# Side-chain substitutions at an antibody interface with a DsrE family protein

Target, a DsrE family protein from Thermoplasmatales: MADKALVIISSGEEAREKALTGIMYAVNAVKYKWLDDVRIIFFGPSEKLILSDDDEIRGNIEVIQKAGIIPTACAAIARDEGIEPKLIEMGIKVEYVGSIISSLIKEGYAVLTF

Starting antibody Fv: VH: QVQLQESGPGLVKPSETLSLTCTVSGGSNTFRTYFWGWIRQPPGKGLEWIGSIYNMRVALYNPSLKSRVTISVDTSKNQFSLKMNSMTAADTAVYYCARLDHTVDYDDSPRSVQYFDYWGQGTLVTVSS VL: QSALTQPPSVSGAPGQRVAISCTGSSAKPGSLDSVHWYQQLPRTAPKLLIYGNDKRPSGVPDRFSGSQSGTSASLVITGLQPEDEADYFCQSYHFVTYVQVFGTGTKVTVL

The two are predicted to dock like this:
């Protein structure tokens, strides 16, 4: 039985409300302790979206960080877009996420994609 | 060359709070790109990770100690600190601060590797009445 | 489950080869993360010896080598020298739990 979730945020500005909904779910699940663990990975156009000058996005990322969770972004996309230093400045860990996602699945995390 | 130096009391009474500080000097030492950690070693025993802090924002703790440990950063002094509440005789140990570096290992599969590349000299903390 | 298992001690004469195993139960080295090794000379701080299973930092002699296979890792010292007498610890990182795990430690004695 999954009591842990991986929230993958792929949507960018083209589907902004979908991305924000996923971030909000992750934040609320952490804040209200709905699950034993929540992880968040930005994998796609969302990696640029989270760099927008948006106080709600920054505030939501801070809630996740204060809960002892390291938000992560895909290194391949971050490097192709030239945004890796900006993501690191926000406290987003930049890594190749394929093996991380696969390992979380093997550890029984339910995967939600936005 | 990165250098780390622990400072704090060598003697703590039972039930009191330990407060240690690690001063970081030399090299390019940004609290934004490395993990900064505390490790302890009881006399004659092995190493135990206490906790680390990433990007000044994310503190990570050994689950067995989490309820009584706080790690924080003071960038103006180039320091990070450990507070550990409710000390007992079992907490007597040499306490080390260390920098934790990470890389992406491309050889077998892309994944994060994390290791302690620079260590302080250590400071003995004795818990005794 | 939360520690990596190492033999308590190994010994060898000068010039010999010794090997130290590191095996995990909950944070298996080969399945989740790479294994790193530290040398701790008597009354000193640990020093990084091997990282990423098999990589040597600058200044570490090539008689120290590391490898990983399956759920275990190994540190090998060839051409054993008296100054190699120390404690050796493996370490790994479990990215799911964010926990850093050290091995139980191995004392190397040079005969």

The site ran from the target's Arg39 and Ile70, across the Ile88–Tyr96 stretch, to the helix bearing Ser99–Glu107. In the starting model, CDR-H1 and CDR-H2 covered Ile70 and Ile88–Lys93, CDR-H3 reached Tyr96 and Ser99, and CDR-L3 lay between Arg39 and the helix. Antibody residues, numbered sequentially along each chain, are marked VH or VL; unmarked residues belong to the target.

All structures were computed, and every statement about binding rests on a prediction rather than a measurement. Each design was built on, and compared with, the best so far, called the incumbent.

## CDR-H3 and the Glu89 flank

The design bearing VH P110G/R111K was predicted to engage the target more tightly than the starting antibody, and became the incumbent. VH Gly110 kept the proline's backbone hydrogen bond to Ser99, while position 111 exchanged a glancing contact with Ser99 for one with Ser103. VH Val104 lost contact with Tyr96. Glycine may have let the loop settle more easily, but the contacts did not explain the gain.

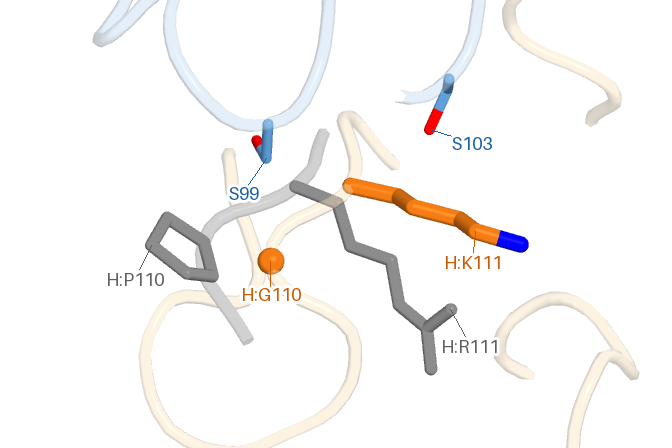
VH P110G/R111K near Ser99 and Ser103, with the old binder laid onto the new pose; old side chains are gray, new ones orange and target residues blue. Throughout, dashed lines are the polar contacts of just the one model drawn; a bond that most other predictions lack is treated as absent in the text.

With VH R32I/R57N installed, the antibody was predicted to be a far inferior binder, and no reliable pose emerged. Both arginines had hydrogen-bonded to the Glu89 backbone, and VH Arg57 had also rested against Gln65 and Met90. Isoleucine cannot donate a side-chain hydrogen bond and asparagine has much less reach, so either substitution could have loosened this flank.

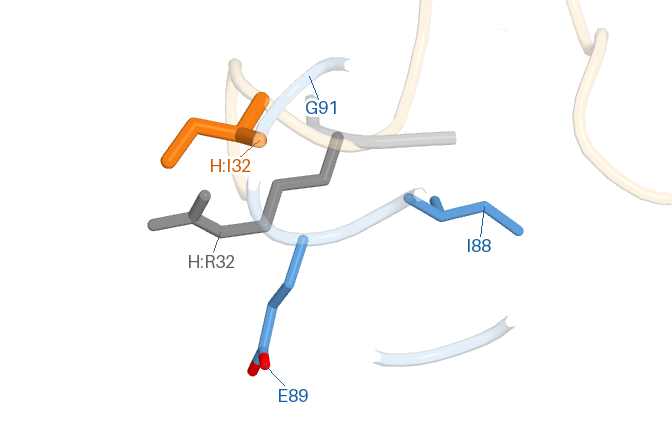
VH R32I with target Ile88, Glu89 and Gly91.

For VH R32K/T33R/S112N, the prediction was greatly enhanced binding, and all three substitutions were carried forward. VH Lys32 formed a salt bridge with Glu89, where arginine had bonded to the backbone. VH Asn112 traded serine's hydrogen bond to Glu95 for packing against Glu95 and Tyr96 and a bond to the Tyr96 backbone. VH Arg33, like the threonine, only grazed Ile88. Nearby, VH Leu60 replaced VH Val58 against Ile70, and VH Gly110 lost its bond to Ser99. The charge pair and the better-seated amide were both plausible contributors, although neither was tested alone.

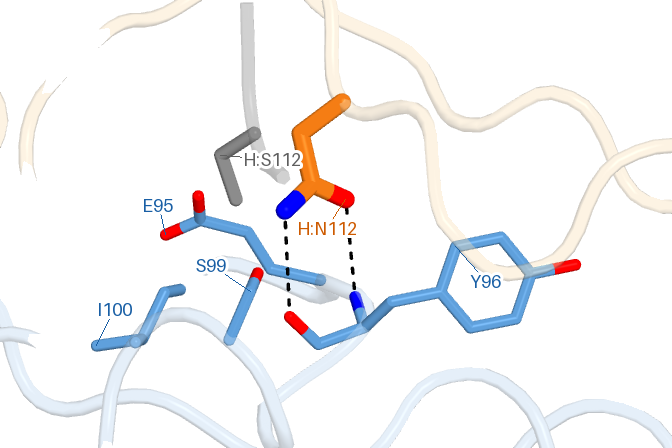
VH S112N with target Glu95, Tyr96, Ser99 and Ile100, the old binder laid onto the new pose.

## CDR-L3 and the surface around Arg39

The VH R57Y/VL Y98E mutant was expected to bind less avidly than the incumbent. VH Tyr57 retained contact with Gln65 and added Gly91, but VH Asn55 lost a hydrogen bond to the Glu89 backbone. VL Tyr98 had lain against Arg39, Ile69 and Ile70 and bonded to the Ile70 backbone; glutamate gave up the isoleucines and formed salt bridges with Arg39 and Lys93. These charge pairs apparently did not offset the other changes.

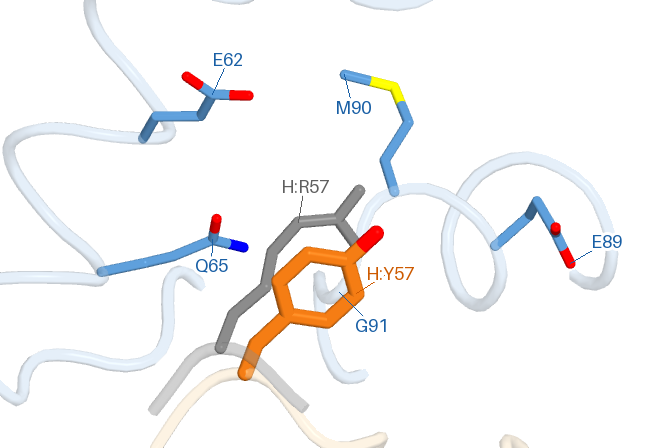
VH R57Y with target Glu62, Gln65, Glu89, Met90 and Gly91.

VL F95E/Y98E rendered the antibody far less potent in predicted binding, and the complex could not be modelled with confidence. VL Phe95 had leaned on Ile100 while its backbone bonded to Arg39. Besides removing the tyrosine's contacts at VL 98, the design thus offered a carboxylate to a hydrophobic side chain, probably at a cost in desolvation.

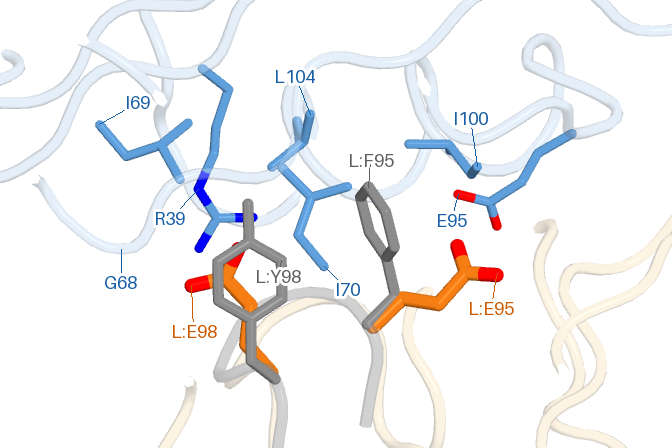
VL F95E/Y98E laid onto the earlier design's pose, with target residues including Arg39, Ile70 and Ile100.

For the VL F95I/Y98E variant, predicted affinity rose, and this design became the incumbent. VL Ile95 preserved the backbone bond to Arg39 and lay against both Ile100 and Ser103, while VL Glu98 again paired with Arg39 and Lys93. VH Tyr54 gained contact with Ile92 and VH Val58 returned to Ile70, although VH Arg57 left Gln65. Because this design and the previous one differed only at VL 95, they showed a clear predicted preference for isoleucine over glutamate there. The contribution of VL Glu98 remained unresolved.

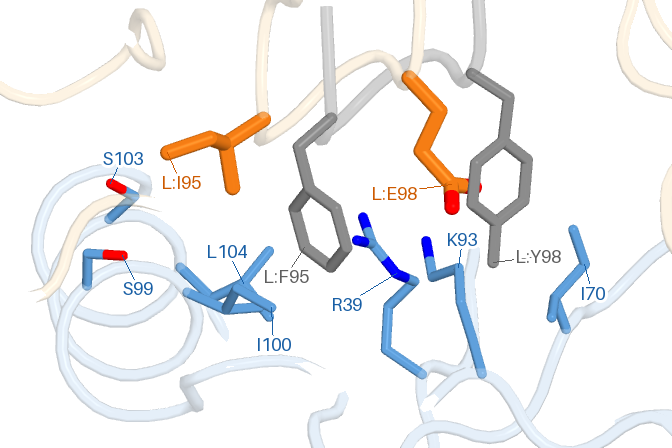
VL F95I/Y98E with target residues including Arg39, Lys93, Ile100 and Ser103.

## The surfaces around Ile70 and Glu95

The design bearing VH R57F/L60V/N112D was predicted to engage the target far less tightly than the incumbent, and had no dependable pose. Phenylalanine could not reproduce the hydrogen bonds from VH Arg57 to the Glu89 and Met90 backbone, and valine shortened the side chain that had reached Ile70. Aspartate replaced the amide of VH Asn112 with a negative charge beside Glu95. Any of these could have been responsible.

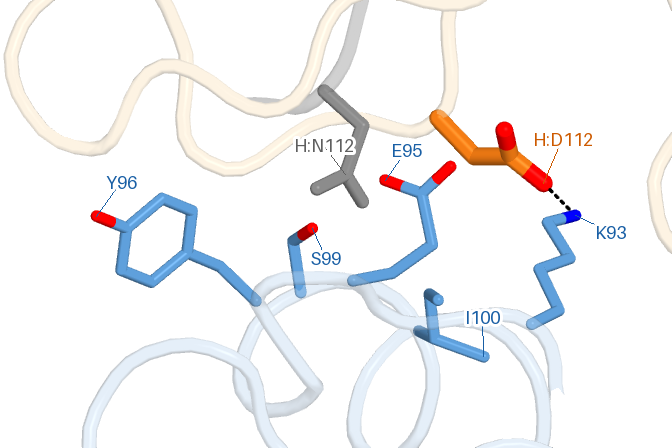
VH N112D with target Lys93, Glu95, Tyr96, Ser99 and Ile100.

With VH F35A/V104I installed, the model indicated a much poorer binder. VH Phe35 had covered Ile70 and Lys93, whereas alanine made no consistent contact. VH Val104 had fitted against Ala75 and Glu95, but isoleucine merely brushed Tyr96. VH Tyr54 also lost its bond to the Ile92 backbone. New hydrogen bonds from VH Asn55 and VH Tyr106 to the target backbone appeared insufficient to compensate for the lost packing.

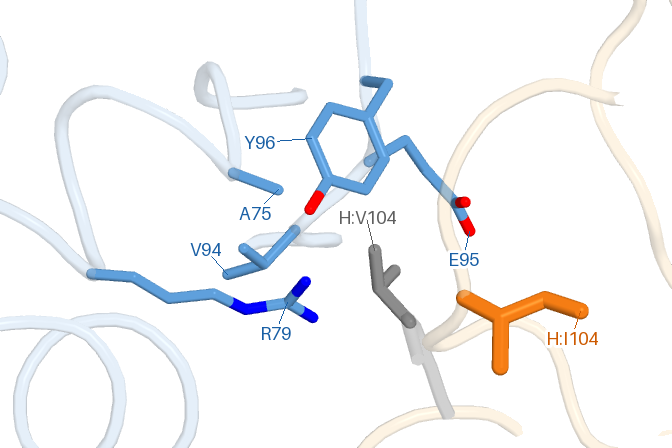
VH V104I with target Ala75, Arg79, Val94, Glu95 and Tyr96.

VH V58T/VL E98Q had essentially no effect on predicted binding, and the incumbent was retained. Threonine, similar in shape to valine, kept the contacts with Gln65, Gly68 and Ile70 and added Ile69. VL Gln98 still lay against Arg39 but formed no salt bridges. Those charge pairs therefore seemed dispensable, unless a gain from the threonine had masked their loss.

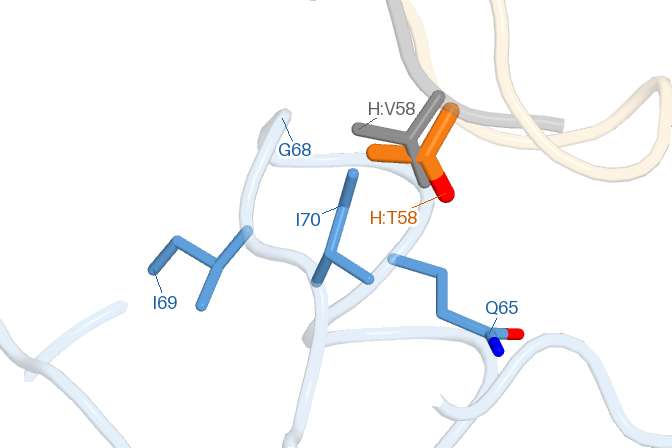
VH V58T with target Gln65, Gly68, Ile69 and Ile70.

The VH V104W/VL I95H mutant was expected to bind less avidly than the incumbent. The tryptophan kept contact with Ala75 but exchanged Glu95 for Arg79. VL His95 preserved the backbone bond to Arg39 while losing the packing against Ile100 and Ser103. A polar ring may have suited that surface less well than isoleucine, although the bulk added to CDR-H3 could also have mattered.

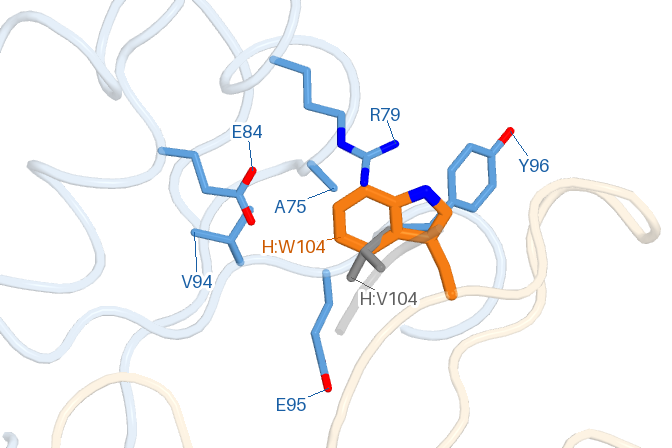
VH V104W with target residues including Ala75, Arg79 and Glu95.

VH K32T/V58I/VL V96D made the antibody much less potent in predicted binding, leaving its placement uncertain. Threonine removed the charge that had paired with Glu89, and isoleucine added bulk where VH Val58 met Gln65, Gly68 and Ile70. VL Val96 had nestled against Ser103, Leu104 and Glu107, so aspartate would have faced both a hydrophobic side chain and a like charge. These possible costs could not be separated.

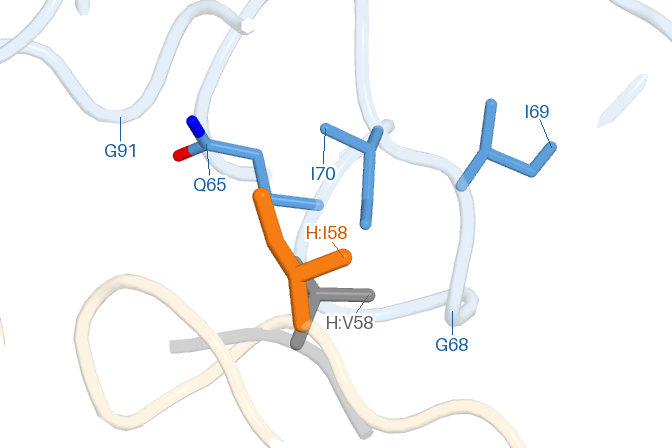
VH V58I laid onto the earlier design's pose, with target Gln65, Gly68, Ile69, Ile70 and Gly91.

## CDR-H2 and the Gly91–Lys93 segment

For the VH Y54G/VL V96M variant, predicted affinity fell steeply, and no convincing pose was obtained. VH Tyr54 had spanned Ile70, Gly91, Ile92 and Lys93 and hydrogen-bonded to the Ile92 backbone; glycine left no side chain to do either. Methionine kept VL 96 hydrophobic, but may have been too long for the space beside Leu104.

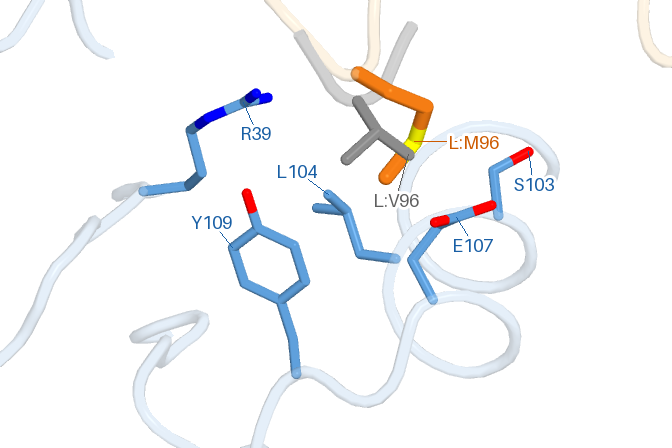
VL V96M with target Arg39, Ser103, Leu104, Glu107 and Tyr109.

The design bearing VH Y54F/G110A/N112Q was predicted to engage the target less tightly than the incumbent. Phenylalanine preserved the ring's packing but, lacking the hydroxyl, lost the bond to Ile92. VH Ala110 only skimmed Ser99, to which the incumbent's glycine had made a backbone hydrogen bond. VH Gln112 kept its Glu95 contact and its bond to the Tyr96 backbone, but no longer packed against Tyr96. Several modest losses may have accumulated.

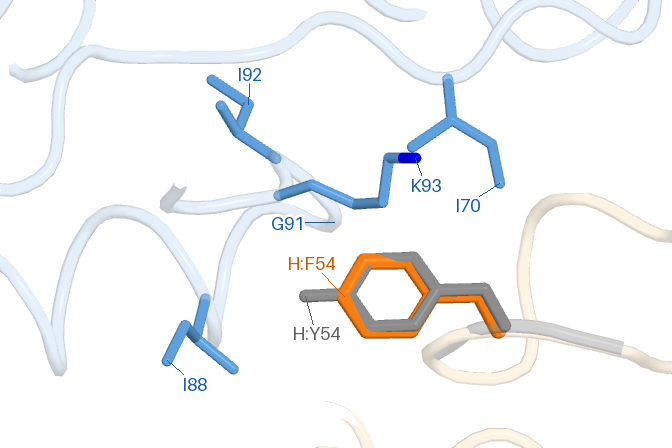
VH Y54F with target Ile70, Ile88, Gly91, Ile92 and Lys93.

With VH Y54W/N112L installed, the antibody was modelled as a far inferior binder. Tryptophan still covered Ile70, Ile92 and Lys93, but hydrogen-bonded to the backbone of Gly91 instead of Ile92. VH Leu112, unable to bond through its side chain, left Glu95 and Tyr96 for Ile100. Fresh contacts from VH Asp105 and VH Tyr106 suggested that CDR-H3 had rearranged without making good the loss.

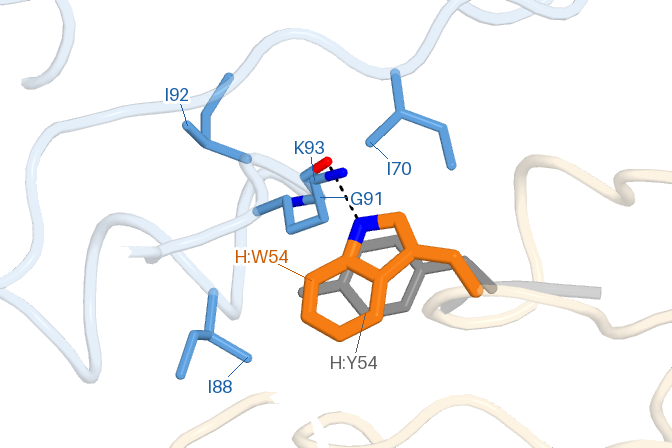
VH Y54W with target Ile70, Ile88, Gly91, Ile92 and Lys93.

For VH Y54R/VL S31L, the prediction was sharply reduced binding, with no trustworthy pose. Arginine replaced the aromatic ring with a flexible, positively charged side chain next to Ile70 and Lys93. VL Ser31 had made only marginal contact with Ser103 and Glu107, which made the VH substitution the likelier cause, although crowding by leucine could not be excluded.

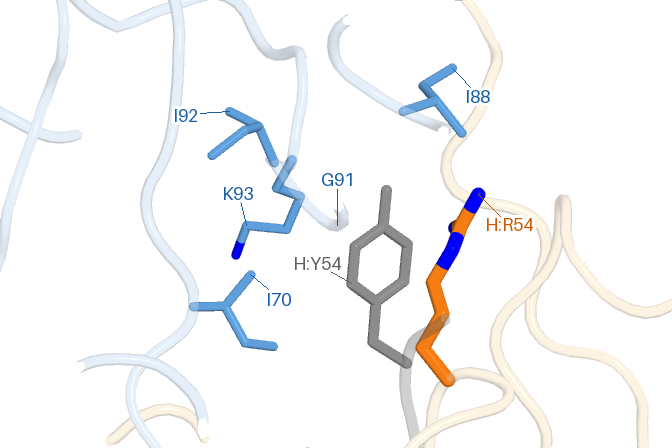
VH Y54R laid onto the earlier design's pose, with target Ile70, Ile88, Gly91, Ile92 and Lys93.

The VH Y54W/V104M/VL K28R mutant was expected to bind less avidly than the incumbent. Tryptophan again bonded to the Gly91 backbone and now also reached Ile88. However, VH Met104 made no lasting contact in place of valine's fit against Ala75 and Glu95. VL Lys28 had formed a salt bridge with Glu107, whereas arginine only grazed Lys106. Broader packing at VH 54 apparently did not outweigh these losses.

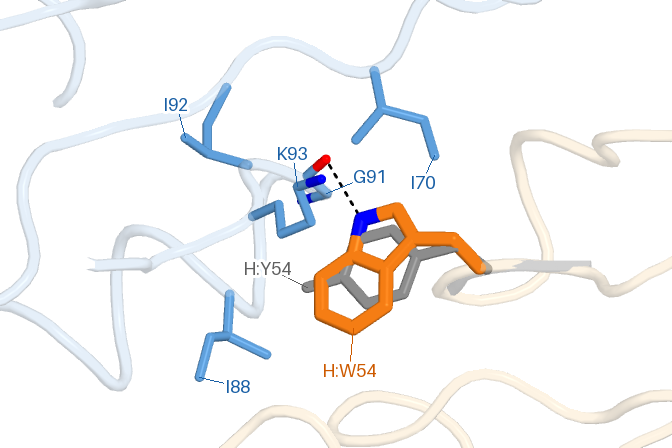
VH Y54W with target residues Ile70, Ile88 and Gly91–Lys93.

## The interface as a whole

The best design combined VH R32K/T33R/P110G/R111K/S112N with VL F95I/Y98E. It had a confidently modelled interface and was predicted to bind far better than the starting antibody.

Final sequence: VH: QVQLQESGPGLVKPSETLSLTCTVSGGSNTFKRYFWGWIRQPPGKGLEWIGSIYNMRVALYNPSLKSRVTISVDTSKNQFSLKMNSMTAADTAVYYCARLDHTVDYDDSGKNVQYFDYWGQGTLVTVSS VL: QSALTQPPSVSGAPGQRVAISCTGSSAKPGSLDSVHWYQQLPRTAPKLLIYGNDKRPSGVPDRFSGSQSGTSASLVITGLQPEDEADYFCQSYHIVTEVQVFGTGTKVTVL

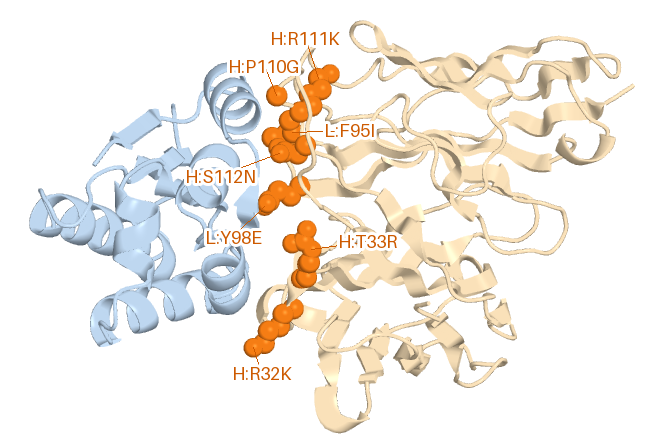
The final complex, with the target pale blue, the binder pale orange and side chains that differ from the start shown as orange spheres.

Because substitutions were tested in groups, most preferences remained inferences. At the centre of the site, the predictions favored aromatic cover for Ile70 and Lys93, supplied by VH Phe35 and VH Tyr54, with the tyrosine also bonding to the Ile92 backbone. On the flank, they favored long basic side chains: VH Lys32 to pair with Glu89 and VH Arg57 to bond to the Glu89–Met90 backbone. In CDR-H3, they favored a compact valine at VH 104 against Ala75, glycine at VH 110 beside Ser99, and a neutral amide at VH 112 for Glu95 and Tyr96.

Along the Ser99–Glu107 helix, the predictions favored branched hydrophobic residues at VL 95 and VL 96, facing Ile100 and Leu104 while their backbones bonded to Arg39, and a lysine at VL 28 for Glu107. VH 58 appeared to accept valine or threonine, and VL 98 glutamate or glutamine. The clearest thing to avoid was a carboxylate at VL 95. Designs that placed one at VL 96 or VH 112, removed the central aromatic rings, enlarged VH 104 or discarded the basic residues near Glu89 were also predicted to bind more weakly.